Student: The target is thiamine-phosphate synthase from Pseudomonadota: MKPFPSRGLYAITQIQGSQTERPSIESLCEAVDAAIRGGAVVIQYRDKNPTDAPFAARELVKTCHQYNIPLIINDDVELAALVNADGVHLGKDDNEIAATRKRLGNAAIIGVSCYNSMERALAAQSLGASYVAFGRFFPSSSKPLAAPADMETLRKAKSVLQIPIVAIGGILPENGGQLLAAGADLLAVIGGVFNQNPELAALAYQPLFKG

The starting minibinder is: RPPYLLPPGSPVARRFARYARRLLRRSTSPGDRALLQRTQRFYGWDPDADDGDDAQETDADFADFLAE

Co-folded model of the target and the binder:
Amino acid sequence: MKPFPSRGLYAITQIQGSQTERPSIESLCEAVDAAIRGGAVVIQYRDKNPTDAPFAARELVKTCHQYNIPLIINDDVELAALVNADGVHLGKDDNEIAATRKRLGNAAIIGVSCYNSMERALAAQSLGASYVAFGRFFPSSSKPLAAPADMETLRKAKSVLQIPIVAIGGILPENGGQLLAAGADLLAVIGGVFNQNPELAALAYQPLFKG
Amino acid sequence: RPPYLLPPGSPVARRFARYARRLLRRSTSPGDRALLQRTQRFYGWDPDADDGDDAQETDADFADFLAE
């Protein structure tokens, strides 16, 4: 299993459309390969309506591991176990953390969505989460009506948490720097990477992490 | 003038510019150029500038930039 990085671009796949309009698994792996070449340091496999999730996840693990990049599975703990992915990202329930750790083992990465809640983030860390995520910080086409997270939440989190802090939601090269200054360690991006040439899109975020 | 996140002409801005222009030379999509042109106001670089001195950048040099 690959370790979770302390800093960088966290690229998340978003696969939508009808079964006849979906990218092939080969095209998906090529897009992920390109995002990593552009500087992504973590990949999450996220597919709302997968056709063959075990096959896709296995191929993505191979793609990421060529570069020593961890692959994280969205929500599906059993899929992560089945394909020996590096970890999972959990969306809702703190009670899942202990069961997930038991199912996946001590080396597995467990990420937790905390939205705008320091209470959830502190609980997640206490229960053995590998990282926490706060969002949404900026409007996005994915969820345009989601309640915003507060920059002050990042500042508080940075002062007390011992695990990496991921920021997500509408992050672009022109707005991501303020999140890093506030205390985020990683920036999670979905369409900002995968809705165009992923290598160039990922590259566009890299100067944020070099300053 | 838009604000910059990187000082124009800084080592980081110059290395970013070299890699970005190298990738643009391989692209035929107008959207790729527009994507990187949006970074001009934040990273202090000109996508249309001549980078003749930097034409021989290797994959090892690019990997070093990403690792830094």

Tutor: All structures and effects on binding here are computed predictions, plausible but not measured.

Student: R38Y changes the binder's second helix, where the arginine's contacts are unknown because the starting design has no reliable placement. Is predicted binding up, down, or flat?

Tutor: Flat. Trading a positive charge for an aromatic ring leaves the placement unresolved. The start remains our reference, the best design so far.

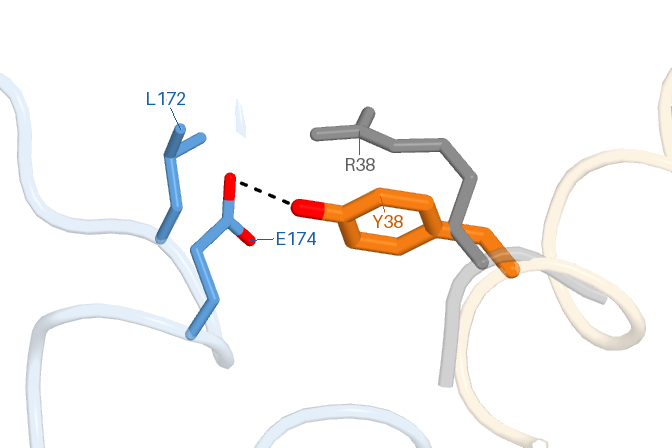
R38Y near target L172 and E174, with the old side chain gray, the new one orange and target residues blue. The close-ups each come from a single predicted structure, whose polar contacts are dashed; the discussion ignores those that don't recur across predictions.

Student: Should I expect F65K, in the third helix and also without known contacts, to boost binding?

Tutor: No, expect a decline. Lysine replaces a hydrophobic ring with a flexible, charged chain, but there is no dependable interface to explain the loss.

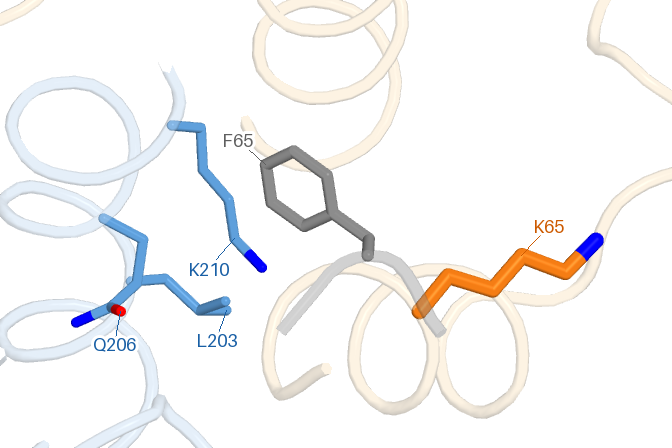
F65K near target L203, Q206 and K210.

Student: Would you expect an uncharged replacement there, F65Q, to help the binder engage the target?

Tutor: No, it should hinder engagement. Placement stays uncertain, but since both polar replacements lose, the ring's bulk or hydrophobicity may matter.

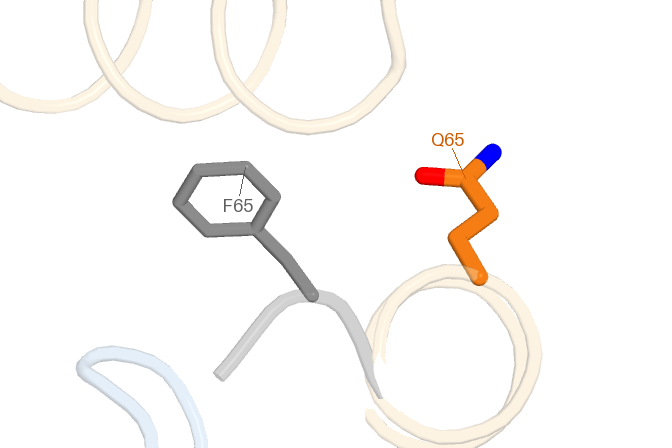
F65Q, with the old binder laid onto the new pose and no target residue close enough to draw.

Student: Would L66E, at the neighboring leucine whose partners are also unknown, strengthen the grip?

Tutor: No, it weakens the predicted grip. Charge may be unwelcome at this hydrophobic position, though no trustworthy contacts show why.

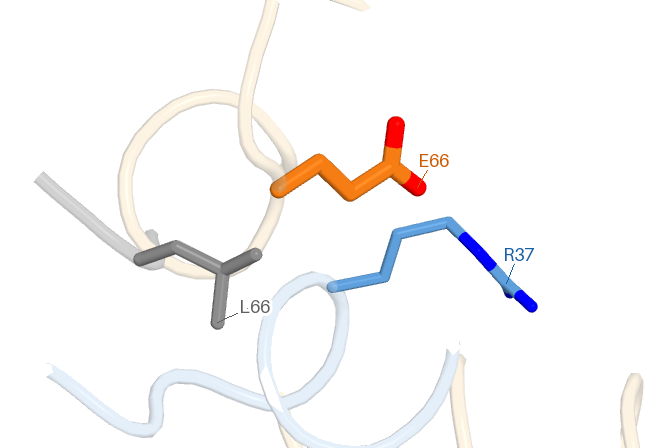
L66E near target R37, with the old binder laid onto the new pose.

Student: F16M changes a first-helix residue with no established contacts. Is binding up, down, or flat?

Tutor: Up, in the prediction. The binder now has a credible placement, with M16 against target Q206 and P207. Perhaps flexible methionine settles more easily onto that helix. This mutant becomes the reference.

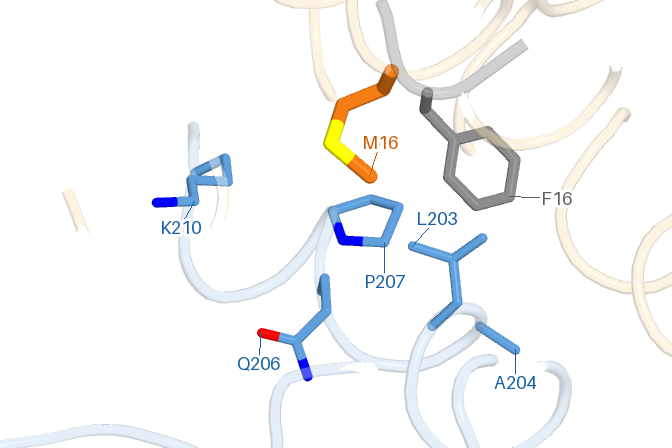
F16M near target L203, A204, Q206, P207 and K210.

Student: T39, in the binder's second helix, rests against target A204. Should I expect T39P to boost binding?

Tutor: No, expect a steep decline. The binder loses its defined placement. Proline lacks the backbone hydrogen needed for helical hydrogen bonding, so it probably distorts a helix that meets the target.

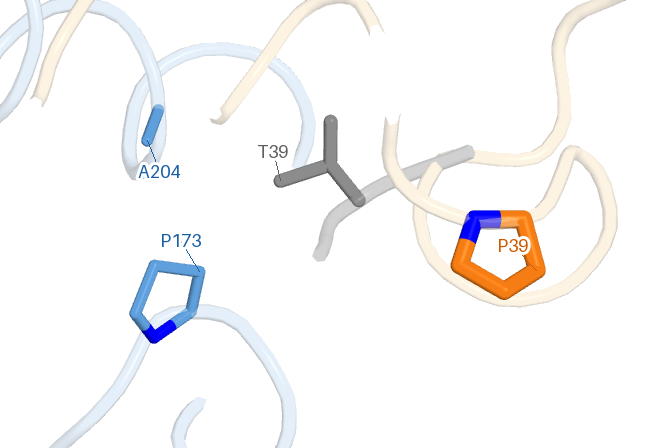
T39P laid onto the earlier design's pose, near target P173 and A204.

Student: Binder loop residue Y4 touches target G177. Would you expect Y4W to help engagement?

Tutor: No, predicted engagement seems unaffected. The larger ring also reaches target Q178 and A181. Binder Y43 gains a hydrogen bond to the backbone of target A204, while binder T39 loses contact with that residue. These changes may cancel, and Y4 stays.

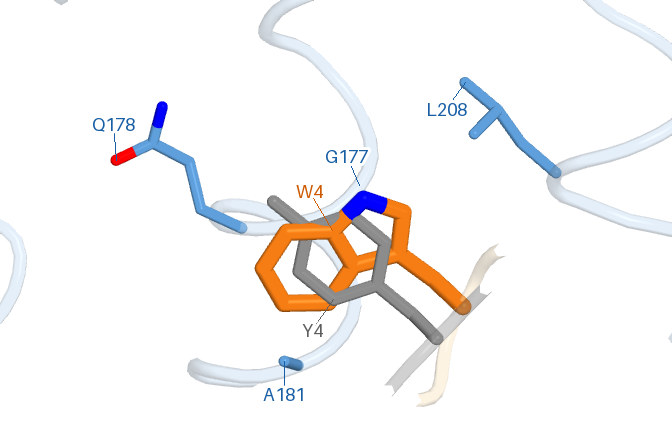
Y4W near target G177, Q178, A181 and L208.

Student: D32, in the second helix, hydrogen-bonds to target N197 and lies against both it and L200. Would D32L strengthen the grip?

Tutor: No, it greatly weakens the modelled grip, and no convincing placement remains. Leucine's side chain cannot make that hydrogen bond, which may be what anchors this end of the helix.

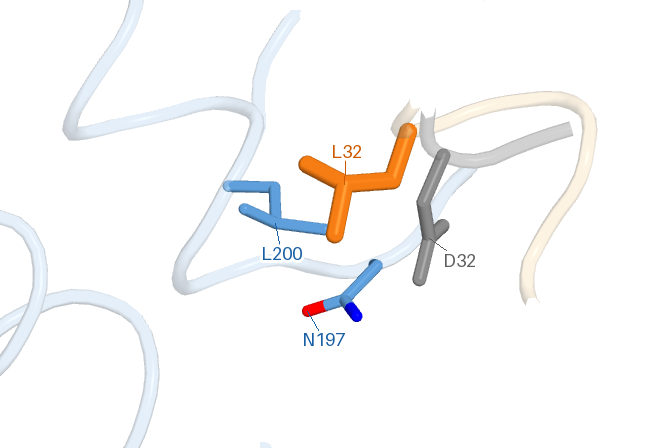
D32L laid onto the earlier design's pose, near target N197 and L200.

Student: Further along that helix, Y43 touches target P207. Is binding up, down, or flat after Y43N?

Tutor: Up, as computed. N43 still touches target P207 and binder W45 joins it, while binder L23 leaves target E199. The smaller side chain may let the tryptophan approach the proline ring. Y43N joins F16M in the reference.

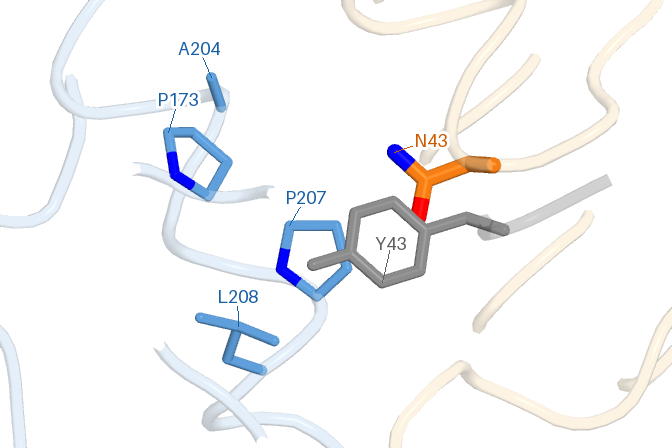
Y43N near target P173, A204, P207 and L208.

Student: Binder Y4 now touches target G177 and Q178. Should I expect Y4W to boost binding here?

Tutor: No, expect a decline. W4 adds target A181, and binder L23 regains target E199. These contacts don't explain the loss, but they show that touching more need not help.

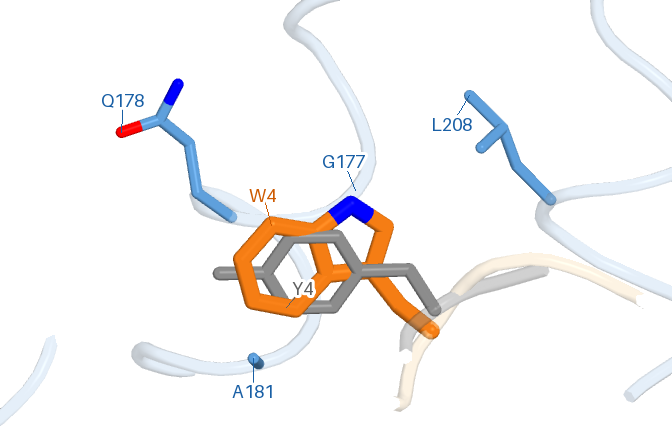
Y4W beside target G177, Q178, A181 and L208.

Student: F42, in the second helix, sits against target loop residues P173 and E174. Would you expect F42Y to help engagement?

Tutor: No, it should hinder it. Y42 keeps only E174. Binder R38 loses its salt bridge to target E174, and binder L36 leaves target L200. The added hydroxyl may shift the helix, at a cost that outweighs new contacts from binder L23, N43 and W45 to target E199, the A204 backbone and L203, respectively.

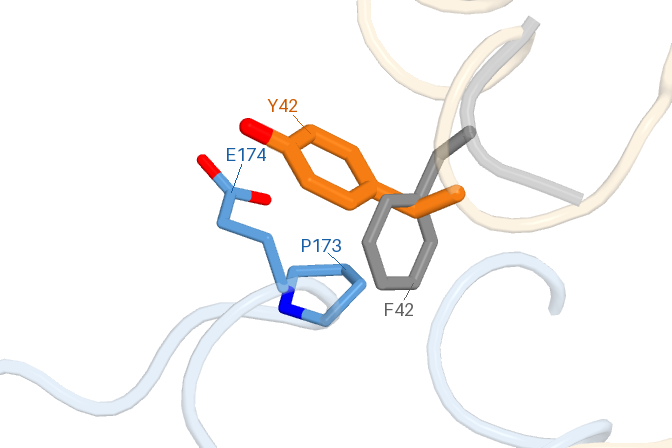
F42Y near target P173 and E174.

Student: A20, in the first helix, makes no consistent contact with the target. Would A20F strengthen the grip?

Tutor: Yes, it greatly strengthens predicted binding. F20 reaches target L203, probably covering a hydrophobic surface that alanine is too short to reach. The reference now includes A20F.

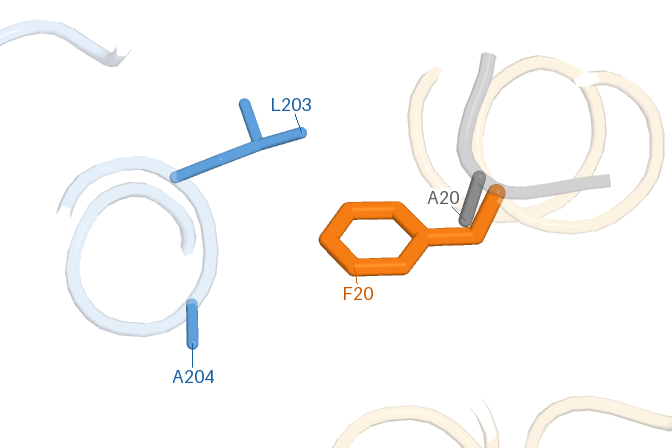
A20F near target L203 and A204.

Student: Binder loop residue L6 leans on target P207. Is binding up, down, or flat after L6G?

Tutor: Sharply down, by prediction. G6 only grazes target G211, and binder Y4, F42 and N43 lose target Q178, P173 and P207, respectively. Glycine removes a hydrophobic side chain and adds flexibility, which plausibly loosens the surrounding interface.

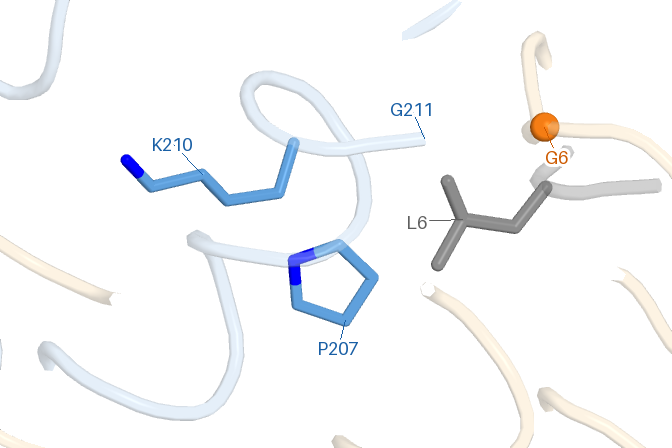
L6G near target P207, K210 and G211.

Student: Binder T39 still meets target A204. With F20 present, should I expect T39P to boost binding?

Tutor: No, expect a large decline. The placement again becomes unreliable, suggesting that better packing elsewhere cannot compensate for a disrupted helix.

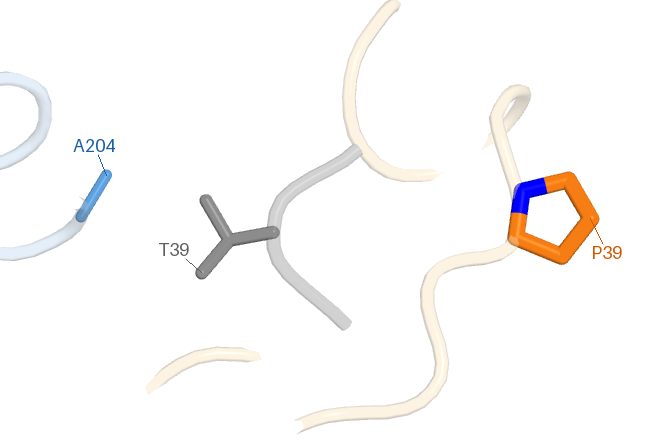
T39P laid onto the earlier design's pose, near target A204.

Student: M16, in the first helix, contacts target Q206 and P207. Would you expect the reversal, M16F, to help engagement?

Tutor: Yes, it should help. F16 keeps both partners and adds target K210, although binder F42 and N43 lose target P173 and P207, respectively. Methionine is favored in the starting design, so the preference seems to depend on context: with F20 and N43 present, the ring may sit better. The reference takes F16 back.

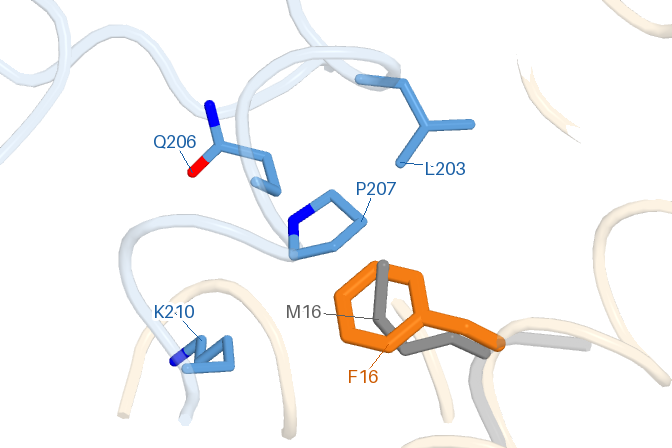
M16F near target L203, Q206, P207 and K210.

Student: In this reference, the loop's Y4 still lies against target G177 and Q178. Would Y4W strengthen the grip?

Tutor: No, predicted binding stays roughly where it is. W4 touches the same residues, so its extra bulk apparently adds little. Tyrosine stays.

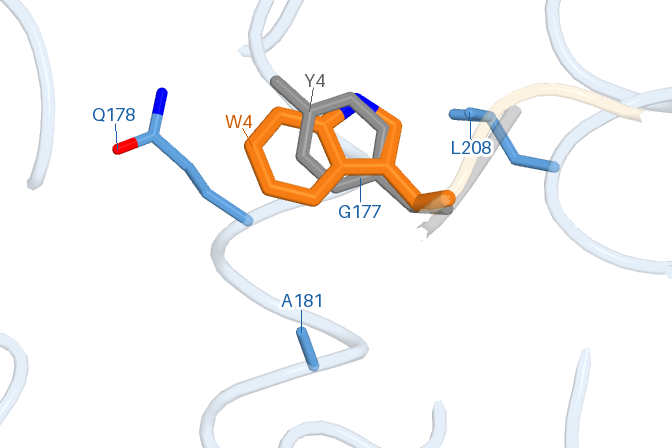
Y4W with target G177, Q178, A181 and L208.

Student: E68, at the binder's tail, only brushes target K210. Is binding up, down, or flat after E68Q?

Tutor: Flat, as modelled. Q68 brushes that lysine just as lightly, suggesting the negative charge contributes little there. The mutation is not kept.

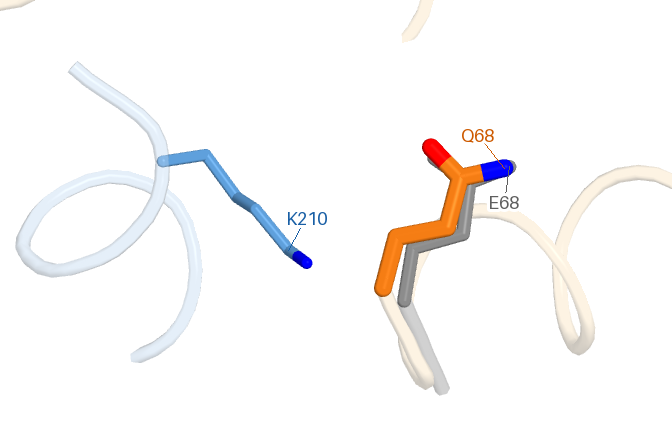
E68Q near target K210.

Student: The second helix's D32 still contacts target L200 and hydrogen-bonds to target N197. Should I expect D32L to boost binding now?

Tutor: No, expect a severe decline. Once more the binder has no settled position, which supports a polar anchoring role for the aspartate.

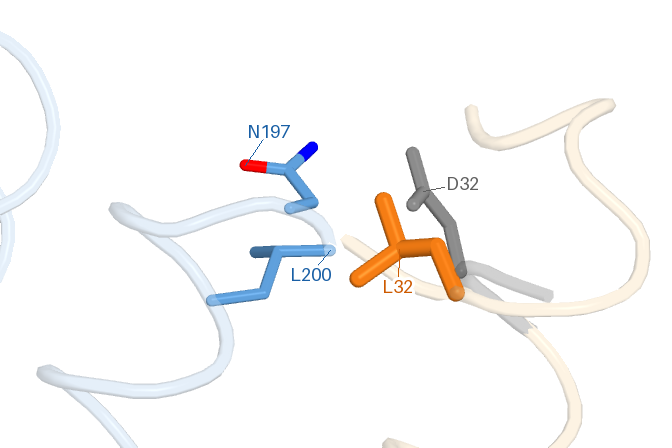
D32L laid onto the earlier design's pose, beside target N197 and L200.

Student: Which design is best overall?

Tutor: The one carrying A20F and Y43N, with position 16 back at phenylalanine. It has a confidently modelled interface and is predicted to bind far better than the start: RPPYLLPPGSPVARRFARYFRRLLRRSTSPGDRALLQRTQRFNGWDPDADDGDDAQETDADFADFLAE

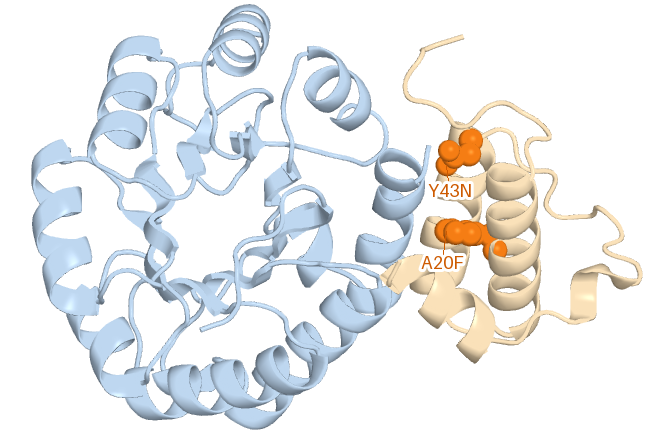
The final complex, with the target pale blue, the binder pale orange and the side chains changed by A20F and Y43N as orange spheres.

Student: So what does this target want from a binder?

Tutor: The predictions favor hydrophobic cover along the target helix spanning L200 to K210. An aromatic ring at binder position 20, against target L203, gives the largest gain. Binder L6, F16 and W45 gather around target P207, with asparagine preferred over tyrosine at nearby position 43. Binder F65 and L66 pack along the same helix and make backbone hydrogen bonds to target K210, though their polar replacements are tested only in the starting design.

On the binder's second helix, the predictions favor aspartate at 32 for its hydrogen bond to target N197, threonine at 39 against target A204, and phenylalanine at 42 beside target E174, which also forms a salt bridge with binder R38. They argue against leucine at 32, proline at 39 and glycine at 6 most strongly, and also against tyrosine at 42. Enlarging position 4 to tryptophan brings no predicted benefit, even when it adds contacts.